Student: The target is ubiquitin carboxyl-hydrolase: MSDTKRKTGRPSKYSDEMAENICEKIANGRSLRSICAEDGMPTTSTVCKWLIENKEFSEQYARARDKQADYFAEEIIEIADSAEAESAAVAKAKLQIDARKWAASKIAPKKYGDKVEQQITGNLAIQADVKLSDLFLSDEE

The starting nanobody, numbered sequentially, is: QLQLVESGGGLVQAGGSMRLSCAASRNIFDYIMGWHRQAPGKQRELVAKILFSVTLYADSVKGRFTISRDNTKNTVYLQMNSLKVEDTAVYYCAARDVLTGEDYWGQGTQVTVSS

The two are predicted to dock like this:
């Protein structure tokens, strides 16, 4: 296969140094795809292989993703504060802010999950089921 | 949060085939999905894992077992071919959230291979 054209210098072996490098870039807001496109970096498939083979790396990666959500949350404030007072600049800042809000809410839903209105509406029965469980326990006594 | 329910286990003759299913209670795109097994008196061991299109198999099942997923059904499968008596175990579905690092396990399903 020719692209297959083997990337000279592409690492294929896991190392603690490479893992730290990747996770630091993730924590600083980089996408896995953009990181793996750099010279000297593994492919996305290689990183996925490391995630399934190495429990320690998968845990480190999850911590890096949590920090990435925090990075986006902090960046939202900076984008808002630095936007020029002009309609095109405000529109671009809003697009950037909305994208980052969405990303943070998906990466760290417990911290940045915004709304569960459909879940709350659909959760009426679920919340009632929890209360009914309490009532059933009382009935059994 | 994520609930996993295995099905498809049972009794099968050596040399036969069986397919296990693991139904997840929500979308599993960002999960490392896998199968583990525990034979009587032994430690639980990895059988297979899948993340996106990347798979990993234990040496003892490579070439005989195939893990796959159906994203539209939030279901992971283990196709087991050329079964041997030593494949007898309780098979557990497992998931790891790639984003949070949390692990989830199913209740297990018994597979018994008779000769």
């Amino acid at each position: 296969m020719s692209d297959t054209k083997r990337k000279t210098g592409r690492p294929s072996k896991y190392s603690d140094e490479m893992a730290e490098n990747i996770c630091e870039k993730i924590a600083n807001g980089r996408s896995l795809r953009s990181i793996c496109a750099e010279d000297g970096m593994p492919t996305t498939s290689t990183v996925c292989k490391w995630l399934i083979e190495n429990k320690e790396f998968s845990e480190q990666y999850a911590r890096a993703r949590d920090k990435q959500a925090d990075y986006f949350a902090e960046e939202i404030i900076e984008i808002a504060d630095s936007a020029e007072a002009e309609s095109a600049a405000v529109a671009k800042a809003k697009l950037q802010i909305d994208a980052r809000k969405w990303a943070a809410s998906k990466i760290a839903p417990k911290k940045y999950g915004d709304k569960v209105e459909q879940q709350i509406t659909g959760n009426l029965a679920i919340q009632a089921d929890v209360k009914l469980s309490d009532l059933f326990l009382s009935d059994e006594e | 949060q994520l609930q996993l329910v295995e099905s498809g286990g049972g009794l099968v003759q050596a040399g036969g085939s069986m397919r296990l299913s693991c139904a997840a209670s929500r979308n599993i795109f960002d999960y490392i999905m896998g199968w583990h097994r525990q034979a009587p008196g032994k430690q639980r061991e990895l059988v297979a894992k899948i993340l996106f299109s990347v798979t990993l198999y234990a040496d003892s099942v490579k070439g005989r077992f195939t893990i796959s997923r159906d994203n539209t059904k939030n279901t992971v499968y283990l196709q087991m071919n050329s079964l041997k008596v030593e494949d007898t175990a309780v098979y557990y579905c497992a998931a790891r959230d790639v984003l949070t690092g949390e692990d989830y396990w199913g209740q297990g399903t018994q597979v018994t291979v008779s000769s």

Tutor: All structures and binding outcomes here are computed, not measured.

Student: Does L51->F + G101->R in the binder hurt or help binding?

Tutor: It hurts badly, by prediction. Binder L51 in CDR2 originally rests against target C48, L51 and I52, while G101 in CDR3 grazes target A62. The new design has no reliable pose, so contacts cannot explain the loss.

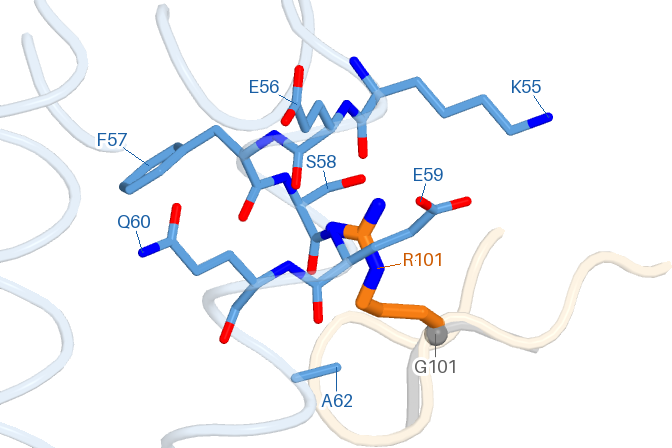
G101->R overlaid on the earlier pose near target S58, E59 and A62, with the old residue gray, the new orange and the target blue. Only one of the repeated predictions is pictured each time, with dashes for its possible hydrogen bonds; the text goes by what most predictions agree on, which may be fewer bonds.

Student: Does G101->R alone reduce affinity?

Tutor: Yes, predicted affinity falls sharply. No convincing complex forms, so in the starting sequence, replacing this glycine with a long, charged arginine is enough to do the damage.

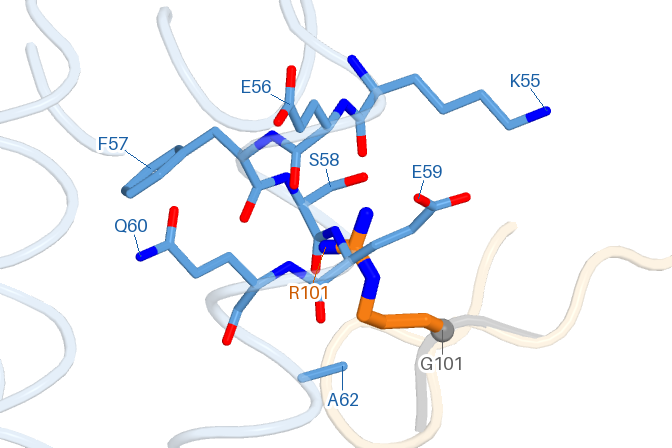
G101->R overlaid on the earlier pose beside target S58, E59 and A62.

Student: Is V54->A + G101->R worth synthesizing for tighter binding?

Tutor: No, it is predicted to bind far worse. Binder V54 in CDR2 lies against target C48, K49 and I52, but the variant cannot be placed with confidence. Since G101->R does that alone, we learn little about alanine.

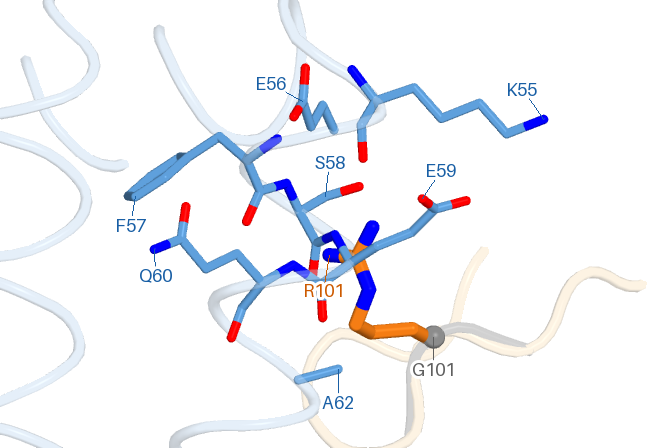
G101->R superimposed on the earlier pose near target K55, E59 and A62.

Student: Does L51->F + L99->N strengthen or weaken the complex?

Tutor: It strengthens the modelled complex and becomes the baseline. In CDR3, binder L99 only leans on target R65, whereas N99 hydrogen-bonds to it. Binder F51 keeps just target C48 of leucine's three partners, and binder V54, L56 and V98 lose packing against target C48, I52 and Y61 respectively. An amide plausibly suits arginine's polar tip, though neither substitution is isolated here.

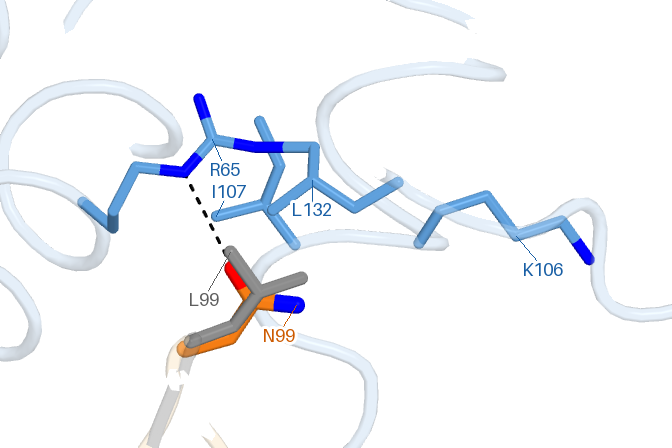
L99->N near target R65 and I107, with the old binder overlaid on the new pose.

Student: How's binding affected by S53->D?

Tutor: It isn't, really, in the prediction, so the baseline stays. Binder S53 has no consistent partner, and aspartate only brushes target S45.

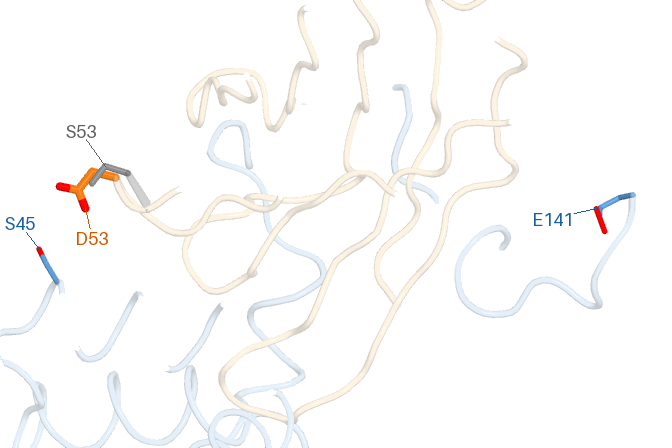
S53->D with target S45 and E141.

Student: Does I50->V + N99->V help or hurt?

Tutor: It greatly hurts predicted binding. Binder I50 only skims target I52, while N99 has a hydrogen bond to target R65 that valine's side chain cannot make. That loss is a reasonable suspect, but there is no dependable pose to check.

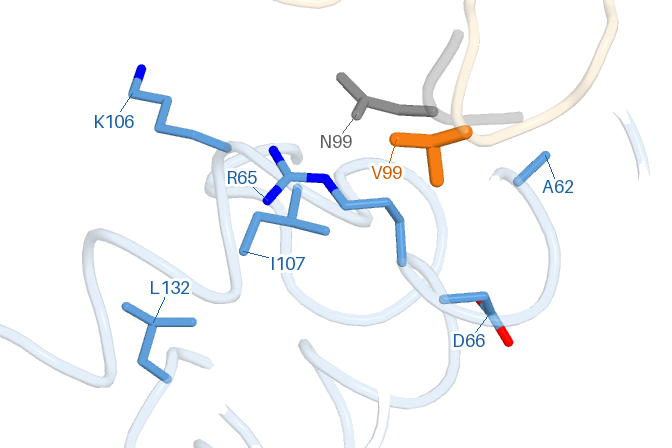
N99->V near target R65, D66 and I107.

Student: Does L56->F + N99->Y lower affinity?

Tutor: Yes, computed affinity drops steeply. In the baseline, binder L56 lightly touches target I52 and E53, and N99 bonds to target R65. The aromatic rings may be hard to accommodate, but the pose is too uncertain to tell.

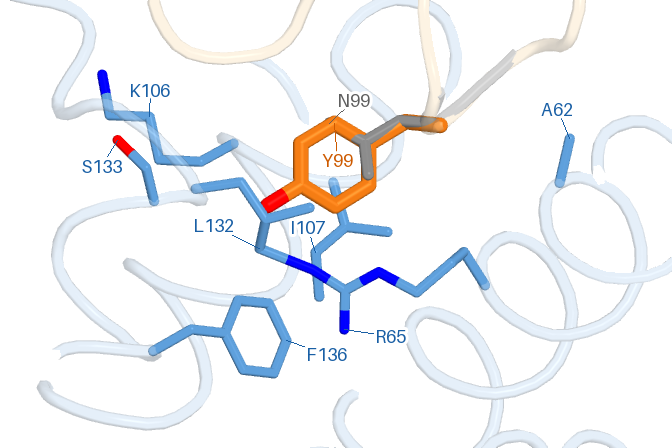
N99->Y overlaid on the earlier pose near target R65, K106 and I107.

Student: Would F52->M + V54->A be worth making?

Tutor: Yes, it is expected to bind better, and both substitutions join the baseline. Binder M52 keeps phenylalanine's contact with target C48. A54 meets target C48 and K49, where valine meets K49 and I52. Binder F51 and L56 also gain packing against target I52, so a flexible side chain and a smaller one may together let CDR2 settle more snugly.

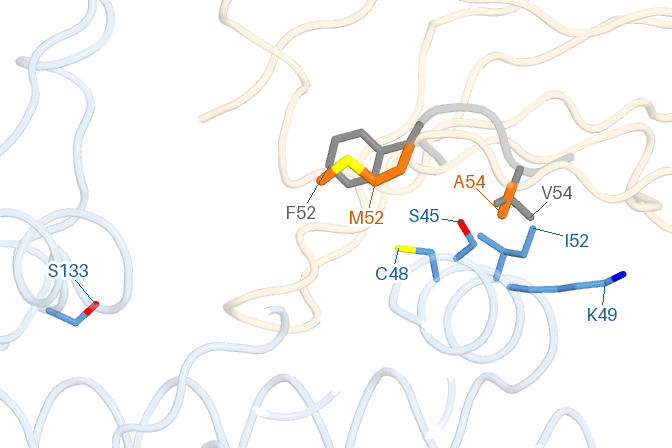
F52->M + V54->A with target C48, K49 and I52.

Student: Does N99->L + D103->E make the complex stronger or weaker?

Tutor: Much weaker, in the model. Binder E103 gains a salt bridge to target K55, where D103 has no steady partner, and V98 regains target Y61. But binder L99 merely lies against target R65, and R96 loses its packing on target K55. The new salt bridge apparently cannot offset the losses, perhaps chiefly asparagine's hydrogen bond.

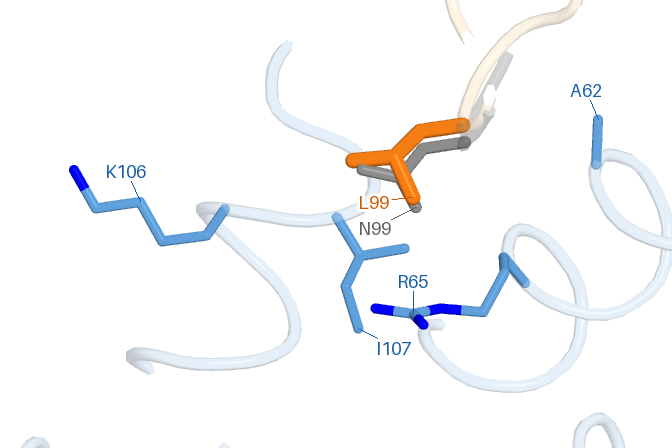
N99->L beside target A62, R65 and I107.

Student: What does R96->A + N99->G do to binding?

Tutor: The predicted effect is strongly negative. It removes the binder side chains that hydrogen-bond to target S58 and R65, and glycine may also loosen the loop. No trustworthy pose remains, and the two effects cannot be separated.

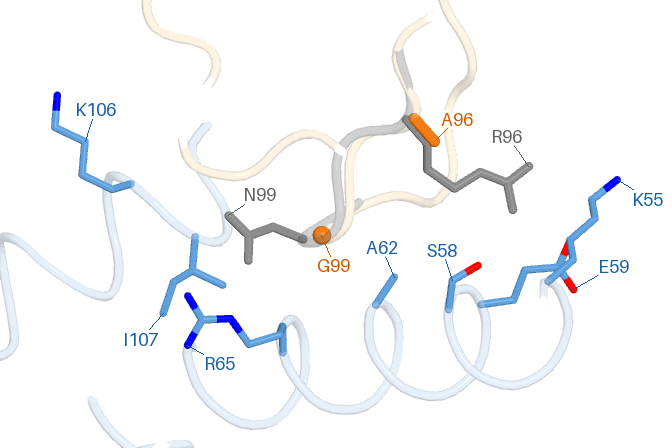
R96->A + N99->G overlaid on the earlier pose near target K55, S58 and R65.

Student: Does L56->Y hurt or help?

Tutor: It hurts modelled binding. Binder L56 sits against target I52 and E53, while tyrosine just grazes I52. Elsewhere, binder V98 gains packing on target Y61 and R96 loses it on target K55. Leucine's branched shape seems to fit better than a flat ring.

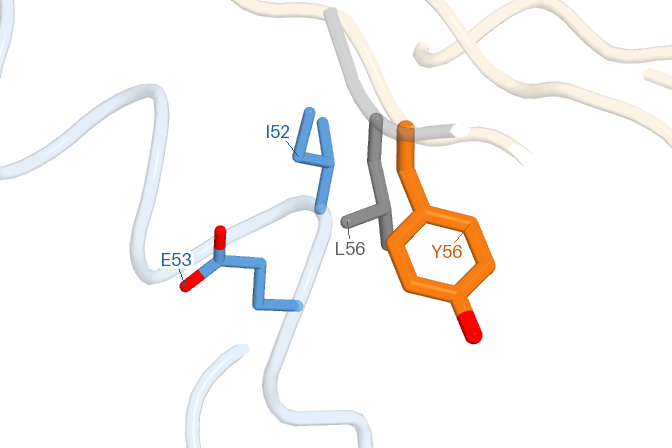
L56->Y with target I52 and E53.

Student: Does R26->N + T100->V reduce affinity?

Tutor: Yes, it reduces predicted affinity. Binder position 26 in CDR1 has no steady contact either way, and V100 skims target A62 and I107 just as threonine does. Binder R96 loses packing against target K55, but otherwise the contacts explain little.

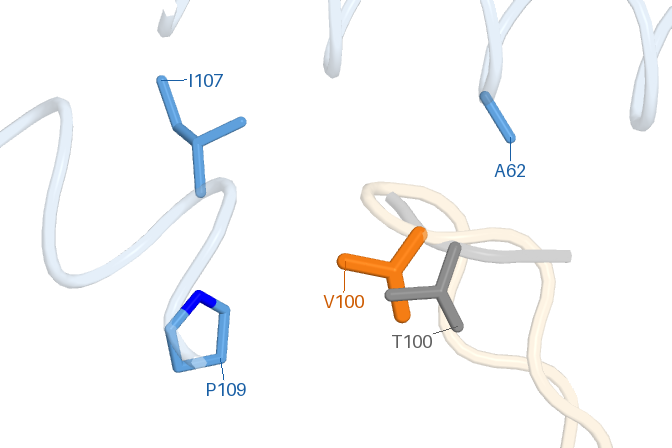
T100->V near target A62, I107 and P109.

Student: Is T100->I worth synthesizing?

Tutor: No, it is expected to bind worse. The faint contacts with target A62 and I107 are unchanged and offer no explanation. The loop may prefer a small, polar residue here.

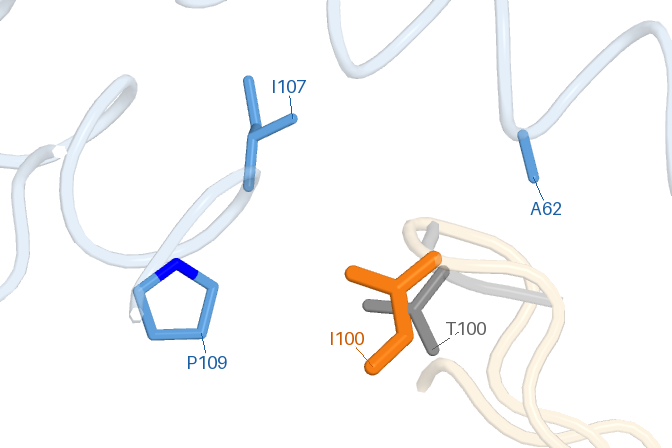
T100->I near target A62, I107 and P109.

Student: Does K49->L + N99->L strengthen or weaken the complex?

Tutor: It severely weakens the predicted complex, leaving no credible pose. Binder K49 rests on target I52 and hydrogen-bonds to its backbone, while N99 bonds to target R65. Leucine side chains can supply neither bond, which probably matters.

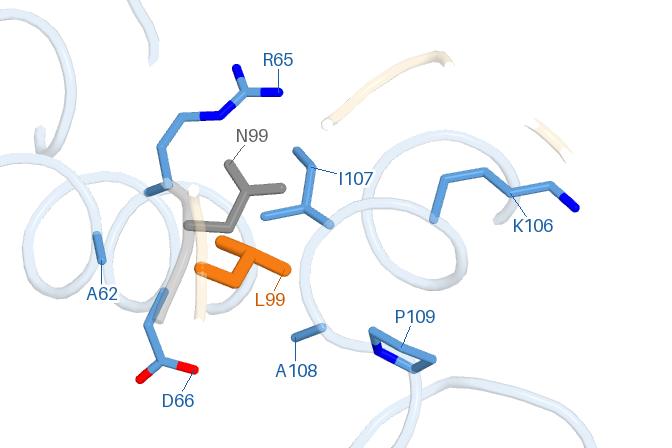
N99->L among target R65, D66 and I107.

Student: How's binding affected by I32->V + L56->F?

Tutor: Very negatively, by prediction. Binder I32 in CDR1 covers target L51 and I52, but the shorter valine reaches only I52. Binder F56 trades leucine's packing on target I52 and E53 for a glancing touch of I52. Both changes seem to loosen the fit around this hydrophobic patch.

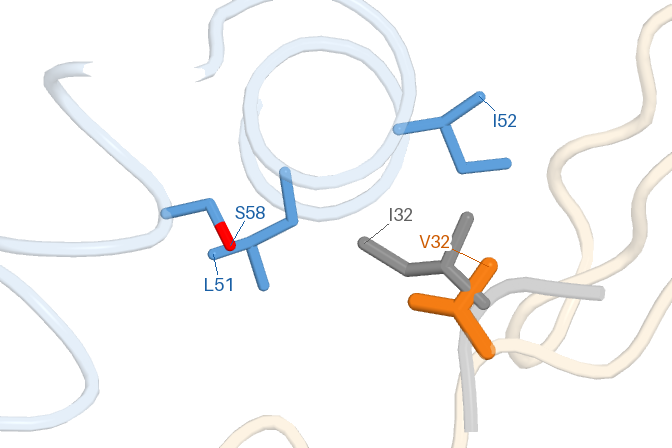
I32->V with target L51, I52 and S58.

Student: Does F51->L + R96->Y hurt or help?

Tutor: Neither, in the model, so the baseline stands. Both residues at binder position 51 cover target C48, L51 and I52. Binder Y96 sheds arginine's packing and like-charge proximity to target K55, but still hydrogen-bonds to target S58, through that residue's backbone, and rests against it. Each change may be neutral, or they may cancel.

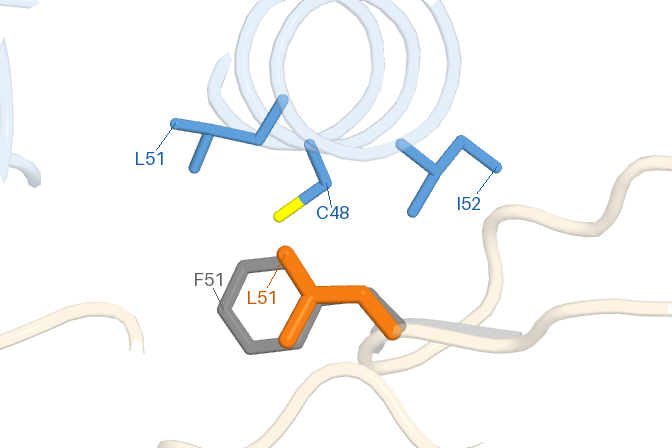
F51->L beside target C48, L51 and I52.

Student: Does T100->F reduce affinity?

Tutor: Yes, the computed loss is large. Instead of brushing target A62 and I107, the ring lies against target A108 and P109, and binder V98 picks up target Y61. Those added contacts do not explain the loss, though the bulk may strain the loop.

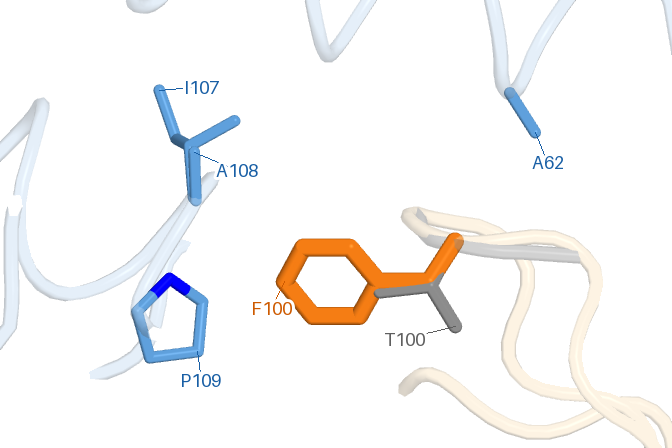
T100->F near target A108 and P109, with the old binder overlaid on the new pose.

Student: Is G101->R worth making on the current baseline?

Tutor: Yes, it is predicted to bind better and becomes the baseline. Where glycine only grazes target A62, binder R101 hydrogen-bonds to target S58, lies along E59 and A62, and forms a salt bridge with E59. The pose shifts: binder D30 gains a salt bridge to target R65, and T100 meets target P109. Binder I32 loses target L51, while R96 loses both its packing and its charge repulsion with target K55.

This same substitution is very damaging in the starting sequence, so the intervening changes presumably permit a pose in which arginine can reach the glutamate.

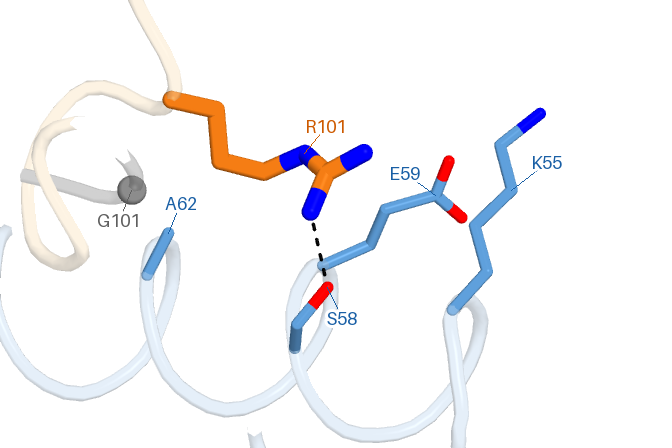
G101->R with target K55, S58, E59 and A62.

Student: Which design is best overall?

Tutor: The one carrying L51->F + F52->M + V54->A + L99->N + G101->R, which has a confidently modelled interface and far better predicted binding than the start: QLQLVESGGGLVQAGGSMRLSCAASRNIFDYIMGWHRQAPGKQRELVAKIFMSATLYADSVKGRFTISRDNTKNTVYLQMNSLKVEDTAVYYCAARDVNTREDYWGQGTQVTVSS

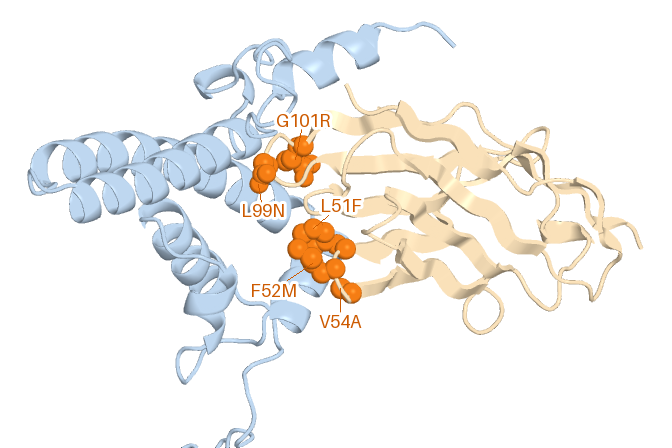
The whole final complex, with the target pale blue, the binder pale orange and the substituted side chains as orange spheres.

Student: What does this target want from a binder?

Tutor: The predictions favor close hydrophobic cover of target C48, L51 and I52. Binder I32, phenylalanine or leucine at 51, M52 together with a small A54, and an aliphatic L56 provide it. Alongside, binder K49 hydrogen-bonds to the backbone of target I52, and S53 to target S45.

Elsewhere they favor polar partners: binder N99 and an acidic D30 for target R65, and binder R101 for target S58 and E59, though that arginine helps only with the other retained substitutions in place.

They disfavor aromatic rings at binder position 56 and hydrophobic replacements for T100. Every design that gives up N99 also fares far worse, although each carries a second substitution, so the predictions support keeping that asparagine.